Designing a minibinder against SsrA-binding protein

A phenylalanine projects from a short helix of SsrA-binding protein, the bacterial partner of tmRNA in rescuing stalled ribosomes. Together with a neighbouring histidine and a strand bearing isoleucine and leucine, it formed the site studied here with a 64-residue helical binder. All structures were computed, so every effect on binding should be read as a prediction, not a measurement.

Target: MGHGVKIENKKAFHDYTILETIEAGIELKGPEVKSIRQGSVSMRDSYAAFENKSQLFLHNMHISQYPGALEKLDPMRKRRLLLHRNELLRWQKKVEEKGLTIVPLSLYTNKKGKIKVNLALVRGKKLFDKRRDIKEREIKKQIERHKKLRGAK

Starting binder: SMAEEAFQISLKAWKGLLADVDPALIGDVRIKAANKKRENPGITEEELIAYINDQFYELVEANQ

Backbone model:
Amino acid sequence: MGHGVKIENKKAFHDYTILETIEAGIELKGPEVKSIRQGSVSMRDSYAAFENKSQLFLHNMHISQYPGALEKLDPMRKRRLLLHRNELLRWQKKVEEKGLTIVPLSLYTNKKGKIKVNLALVRGKKLFDKRRDIKEREIKKQIERHKKLRGAK
Amino acid sequence: SMAEEAFQISLKAWKGLLADVDPALIGDVRIKAANKKRENPGITEEELIAYINDQFYELVEANQ
């Protein structure tokens, strides 16, 4: 597949306040790369977690089994993320001290054809804040419609 | 400035979703961020980022 791919985790933009982003590499098996290039991947409910001071893993990313591959792979296996050491340590500190979470925002091919992950350091939105945000957006849309109608006159 | 820094952090994160949004509307968010800081001098960078994220979410929703 010579086609570039980009897959957005749109739910993450709704559920979280995005405080920082970093591009990371991801360790993949050959059949997984083929499945991603066909778009047979889901990042919904994915998150990244440290297993030690130097290892960050992406959890709950589903990559469908590539048709015709002989190797049987767990579609939900964790996958190692590749970051510079200074960024790993900095984000690890923020996760530990401020209770922040790491989620993937997008999965894409770069110009060299390598699969990259745009990771985000995020804070969750409260349940009541989500309800209020939705209601406020509906009210704002109604007000904007009224302003457009008055401005047109 | 803090408002411009917060705007750029958010813009970097939201760039993919904002690709088809009218740039004038994105520019309006920059102005709203500056106004929010001016009206709330004690606001933190994180609070400004949260405000800007909400504004970008509205633009993406409206563009569909």
């Amino acid at each position: 597949m010579g086609h570039g791919v980009k897959i957005e985790n749109k739910k993450a933009f709704h559920d979280y306040t995005i405080l920082e982003t970093i591009e990371a590499g991801i360790e993949l098996k050959g059949p997984e790369v083929k499945s991603i290039r066909q778009g047979s991947v889901s990042m919904r409910d994915s998150y990244a977690a440290f297993e030690n001071k130097s290892q960050l893993f992406l959890h709950n990313m589903h990559i469908s089994q590539y048709p015709g591959a002989l190797e049987k792979l767990d579609p939900m296996r964790k996958r190692r993320l590749l970051l510079h050491r200074n960024e790993l340590l900095r984000w690890q500190k923020k996760v530990e001290e401020k209770g922040l979470t790491i989620v993937p925002l997008s999965l894409y091919t770069n110009k060299k054809g390598k699969i990259k992950v745009n990771l985000a350091l995020v804070r969750g939105k409260k349940l009541f804040d989500k309800r209020r945000d939705i209601k406020e957006r509906e009210i704002k849309k109604q007000i904007e419609r009224h302003k457009k109608l008055r401005g047109a006159k | 400035s803090m408002a411009e820094e917060a705007f750029q952090i958010s813009l970097k994160a939201w760039k993919g979703l904002l690709a088809d949004v009218d740039p004038a509307l994105i520019g309006d968010v920059r102005i709203k961020a500056a106004n929010k800081k001016r009206e709330n001098p004690g606001i933190t960078e994180e609070e400004l980022i949260a405000y800007i994220n909400d504004q970008f979410y509205e633009l993406v929703e409206a563009n569909q």

In the starting model, the binder's first helix placed A13 against target I18, W14 against target F13, and L17 across target E8, K10 and F13. On its third helix, Y57 lay against target H14 and R137, while E46, D54, E58 and E61 formed salt bridges with target R123, K125, R137 and K141, respectively. Every edit below was to the binder, and each step began from the best design so far.

Step 1. For L17→E, the predicted verdict was a severely impaired binder. Leucine had covered the target's F13 ring and the side chains of E8 and K10, whereas the variant could not be docked reliably. Glutamate probably suited neither the nonpolar ring nor the negative charge of E8.

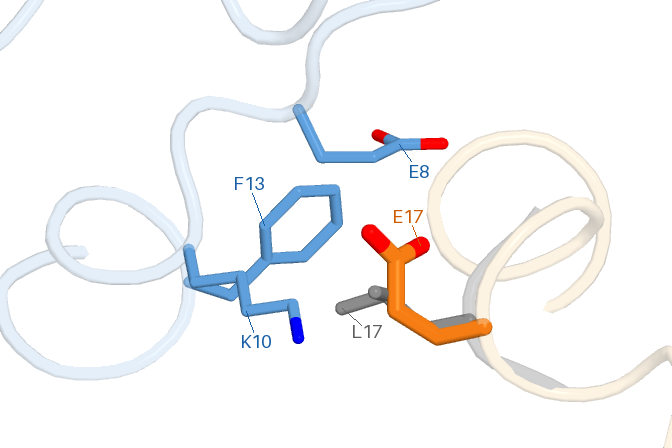
L17→E laid onto the earlier pose near target E8, K10 and F13, with the old side chain gray, the new one orange and target residues blue. In every panel, a dashed line is a polar contact in that particular model; some don't hold up in repeat predictions, and the text doesn't count them.

Step 2. The L17→A/Q55→N/E61→K variant was predicted to bind far worse than the best design so far. Its placement was uncertain. Alanine removed most of the leucine's nonpolar surface, and lysine reversed the charge that had paired with target K141, while binder Q55 had made no consistent contact. The loss could not be assigned to any one edit.

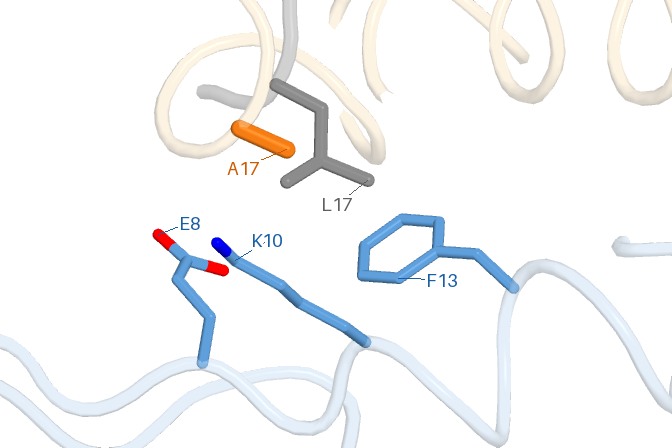
L17→A beside target E8, K10 and F13.

Step 3. With Y57→K applied, predicted binding went down. No dependable pose emerged. A broad ring resting on target H14 and R137 had become a flexible, positive chain, which plausibly covered the histidine less well and was repelled by the arginine.

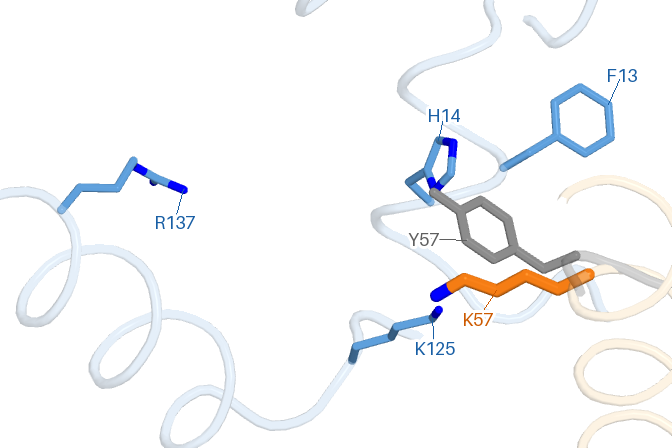
Y57→K with target F13, H14, K125 and R137.

Step 4. Versus the best design so far, I49→F/A50→H/Y57→I bound much worse in the model. Binder I49 had only grazed target T17, I18 and L19, and binder A50 had brushed T17. Larger residues there may have crowded the strand, or the loss of the Y57 ring may have mattered more. Without a reliable pose, both remained conjecture.

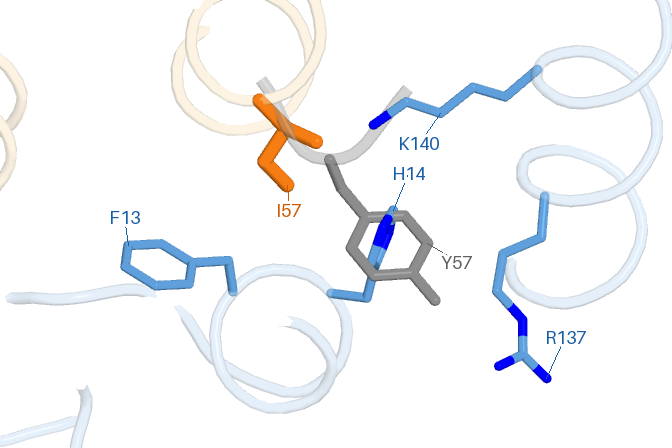
Y57→I with target F13, H14, R137 and K140.

Step 5. In the calculations, K12→V appeared to compromise binding. This first-helix lysine had made only glancing contact with target T21, yet the variant had no trustworthy placement. So light a contact did not explain the result.

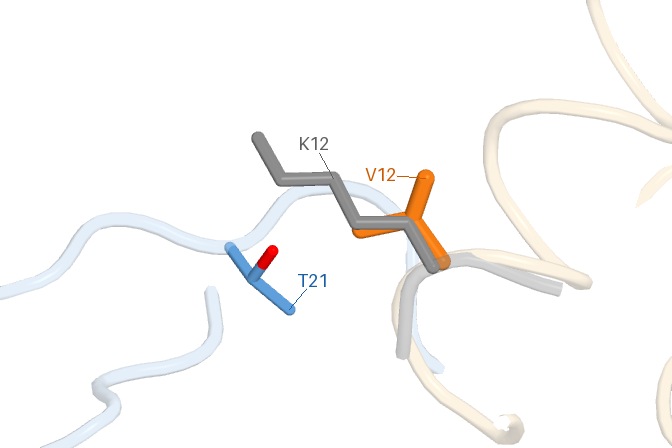
K12→V near target T21.

Step 6. For W14→Y, the predicted verdict was an improved binder. Tryptophan had simply rested on target F13. Tyrosine kept that contact, reached target I18 and formed a hydrogen bond to the backbone of F13. Elsewhere, binder A50 settled against target T17 and binder Y57 gained contact with F13. The smaller ring, tipped with a hydroxyl, apparently allowed a closer fit. This edit was carried forward.

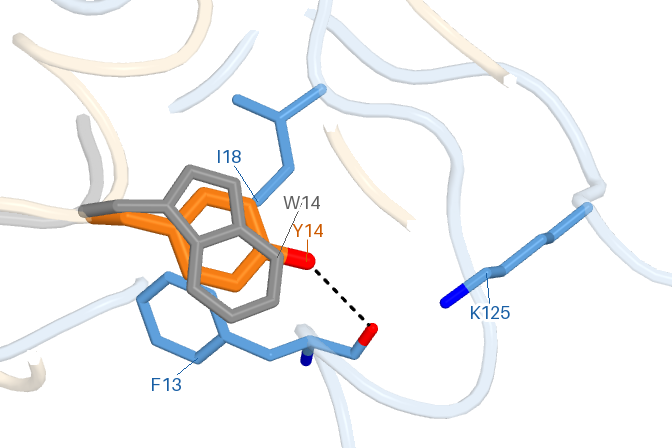
W14→Y with target F13, I18 and K125.

Step 7. According to the prediction, N53→H bound far worse than the best design so far, now the Y14 design. The third-helix asparagine had hydrogen-bonded to the backbone of target I18, and with histidine the complex was no longer well defined. A backbone partner has little freedom to adjust, so the rigid ring may have been unable to meet it at a suitable angle.

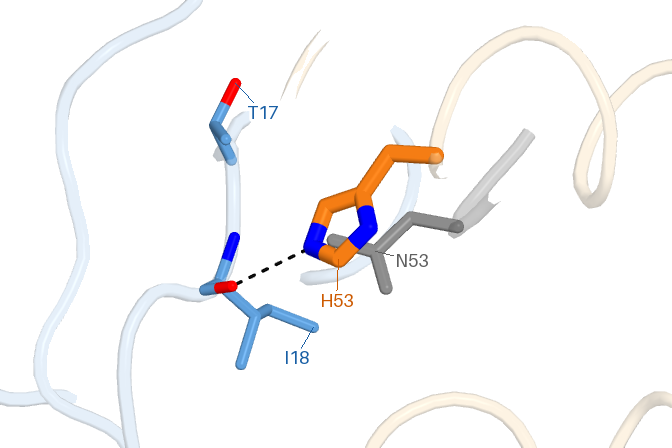
N53→H beside target T17 and I18.

Step 8. When Y14→E/E47→D/Y57→M was applied, expected binding fell sharply. Both tyrosines around target F13 were removed, along with the group that had bonded to its backbone, and no credible pose remained. Binder E47 had no lasting target contact, so the rings were the likelier cause, though the edits were not separated.

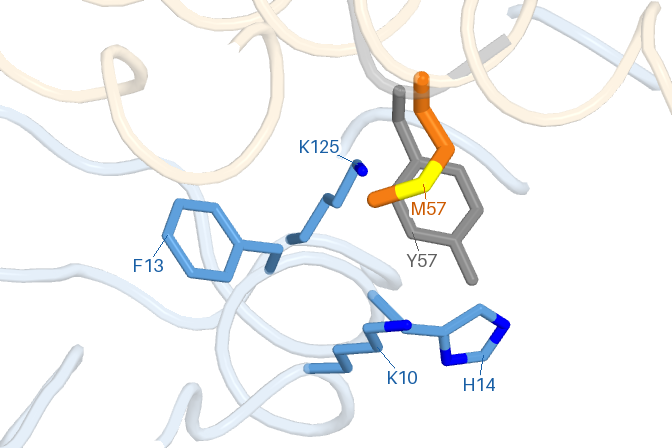
Y57→M laid onto the earlier pose, with target K10, F13, H14 and K125.

Step 9. Against the best design so far, K15→E was modelled to bind about equally well. Neither residue at this first-helix position engaged the target steadily, which probably explained why a charge reversal was tolerated. The pose shifted and binder A50 lost its contact with target T17. The edit was not retained at this step.

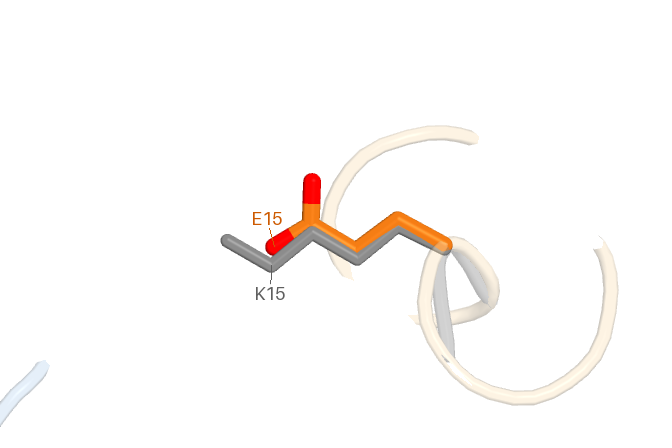
K15→E with the old binder laid onto the new pose and no target residue close enough to draw.

Step 10. Computationally, A13→I appeared to damage binding badly. The alanine's methyl group had sat directly against target I18, and the variant found no convincing position. Although isoleucine is also nonpolar, its branched bulk probably held the helix away from the strand.

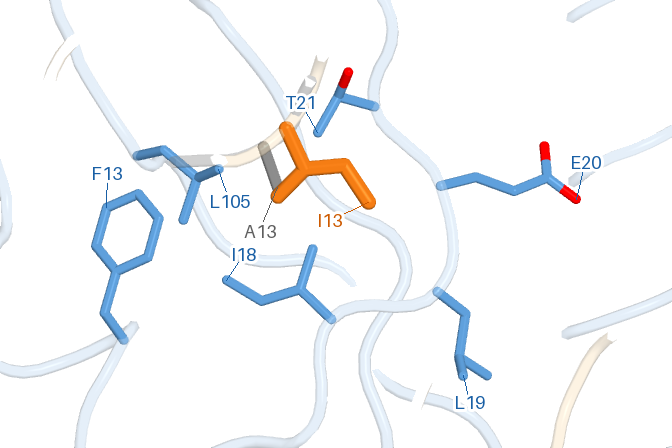
A13→I among target F13, I18, L19, E20, T21 and L105.

Step 11. For Y14→H/G16→D/Y57→H, the predicted verdict was a greatly impaired binder. The docking was again inconclusive. Smaller, more polar rings may have covered target F13 and H14 poorly, while aspartate added negative charge where glycine had just skimmed target K6 and E8. Any of these could have contributed.

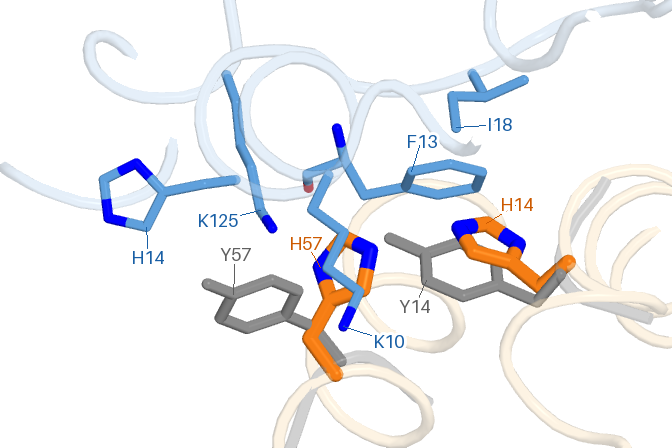
Y57→H and Y14→H laid onto the earlier pose, with target K10, F13, H14, I18 and K125.

Step 12. The I9→Y variant was predicted to bind much worse than the best design so far. This first-helix isoleucine had made a nonpolar contact with target L19, and tyrosine left the binding mode unresolved. The longer ring and its hydroxyl probably fitted that spot poorly.

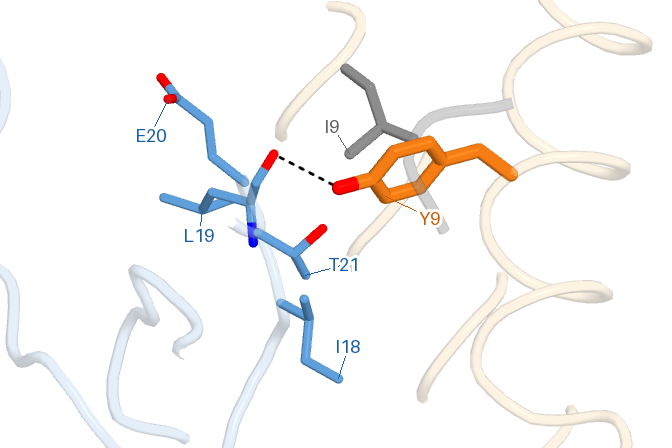
I9→Y beside target I18, L19, E20 and T21.

Step 13. With K12→Q/G16→R/I43→E applied, computed binding went down. Glutamine grazed target T21 as lysine had, and loop position 43 stayed out of steady contact. Arginine reached well beyond the old glycine, lying against target K6 and E8 and forming a salt bridge with E8. Its positive charge also came close to that of K6, which may have offset the gain, though the arginine was not tested alone.

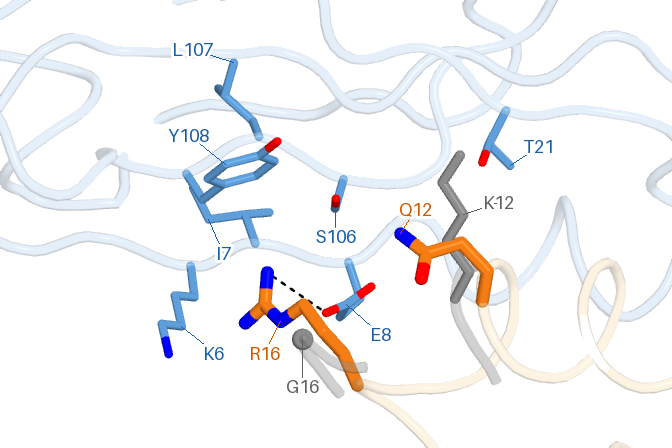
G16→R and K12→Q with nearby target residues, including K6, E8 and T21.

Step 14. Compared with the best design so far, L17→W/E46→R/D54→E was expected to bind far worse. No reliable complex was obtained. Tryptophan may have overfilled the leucine's place beside target F13. Arginine put a like charge where glutamate had lain against target L19 and paired with R123, and the third edit lengthened the partner of target K125. Their separate effects were unknown.

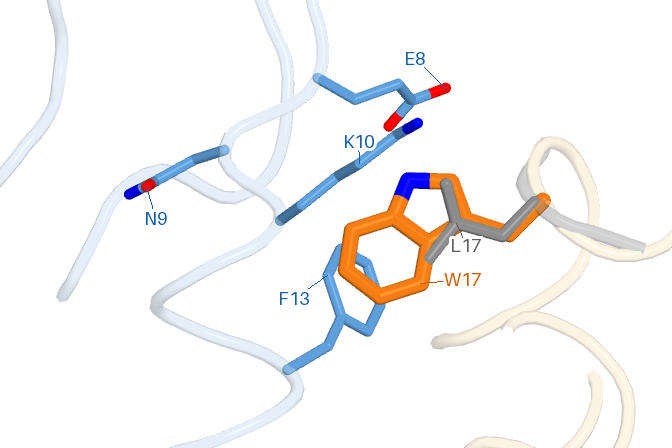
L17→W laid onto the earlier pose, with target E8, N9, K10 and F13.

Step 15. In the model, Y57→Q appeared to weaken binding greatly. Glutamine still lay against target H14 and hydrogen-bonded to it, and binder E61 gained a hydrogen bond to the same histidine. Contact with target F13, however, was lost. As with lysine in step 3, a flexible polar chain seemed a poor substitute for a broad ring, even with added hydrogen bonds.

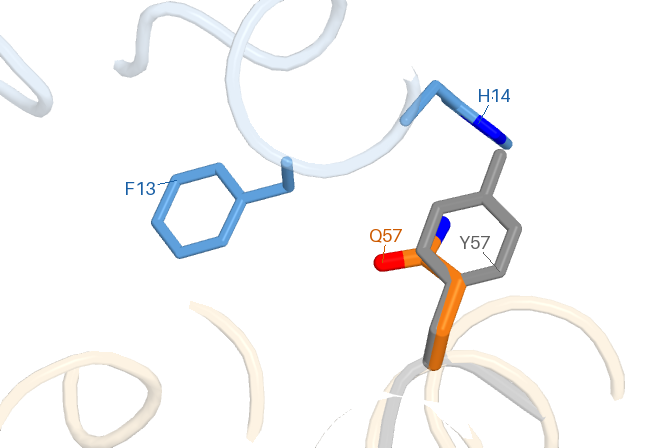
Y57→Q with target F13 and H14, the old binder laid onto the new pose.

Step 16. For K12→T, the predicted verdict was an equivalent binder. Threonine brushed target T21 just as lysine had, and the edit was not kept. Valine, similar in shape, had fared worse in step 5, so this marginal position may prefer a polar group, although the contacts did not show why.

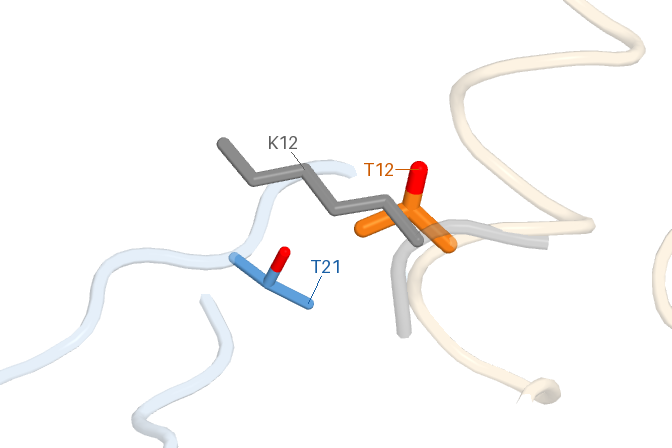
K12→T near target T21.

Step 17. According to the prediction, K15→E/N53→Q/E58→K bound far better than the best design so far. Glutamine preserved the hydrogen bond to the backbone of target I18 and also nestled against that residue. Unlike the histidine of step 7, it offered a flexible amide with extra reach. Positions 15 and 58 had no steady target contact before or after, while binder Y14 lost contact with I18 and binder D54 lost its salt bridge to target K125. K15→E alone had been neutral, and Q53 made the visible gain, but its effect was never separated from that of E58→K. All three edits were kept.

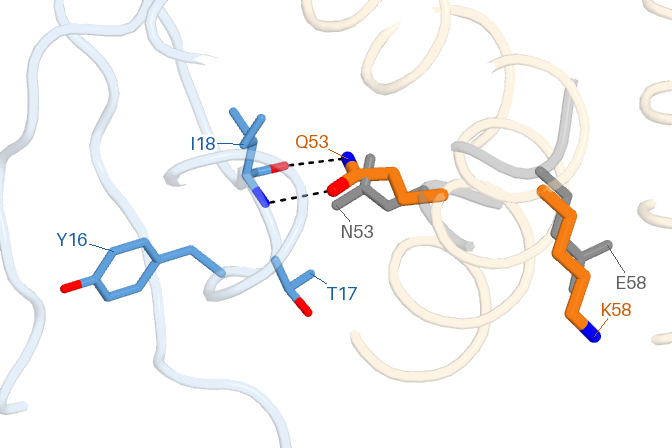
N53→Q and E58→K with target Y16, T17 and I18.

The best design overall thus carried W14→Y/K15→E/N53→Q/E58→K. It had a confidently modelled interface and was predicted to bind far better than the starting binder.

Final binder: SMAEEAFQISLKAYEGLLADVDPALIGDVRIKAANKKRENPGITEEELIAYIQDQFYKLVEANQ

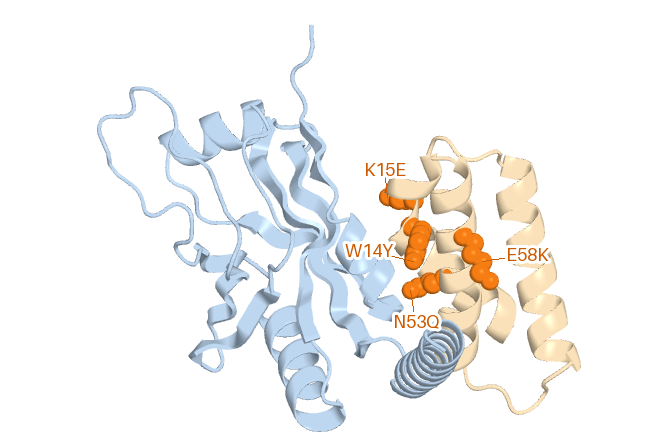
The whole final complex, with the target pale blue, the binder pale orange and the side chains that differ from the start as orange spheres.

For this target, the predictions favored surrounding F13 with three binder side chains: leucine at 17, tyrosine at 14 to bond with its backbone, and tyrosine at 57 to cover target H14 as well. Along the target strand, they favored a small alanine at binder position 13 against I18, a flexible amide at 53 bonded to the I18 backbone, and isoleucine at 9. Binder E46 remained against target L19 and paired with R123, though it was never varied alone. The other starting salt bridges were absent from the best model.

The predictions argued against added bulk at binder positions 9 and 13, negative charge at 17, histidine at 53 and valine at 12. They also disfavored trading the ring at 57 for a polar chain, even one that made new hydrogen bonds.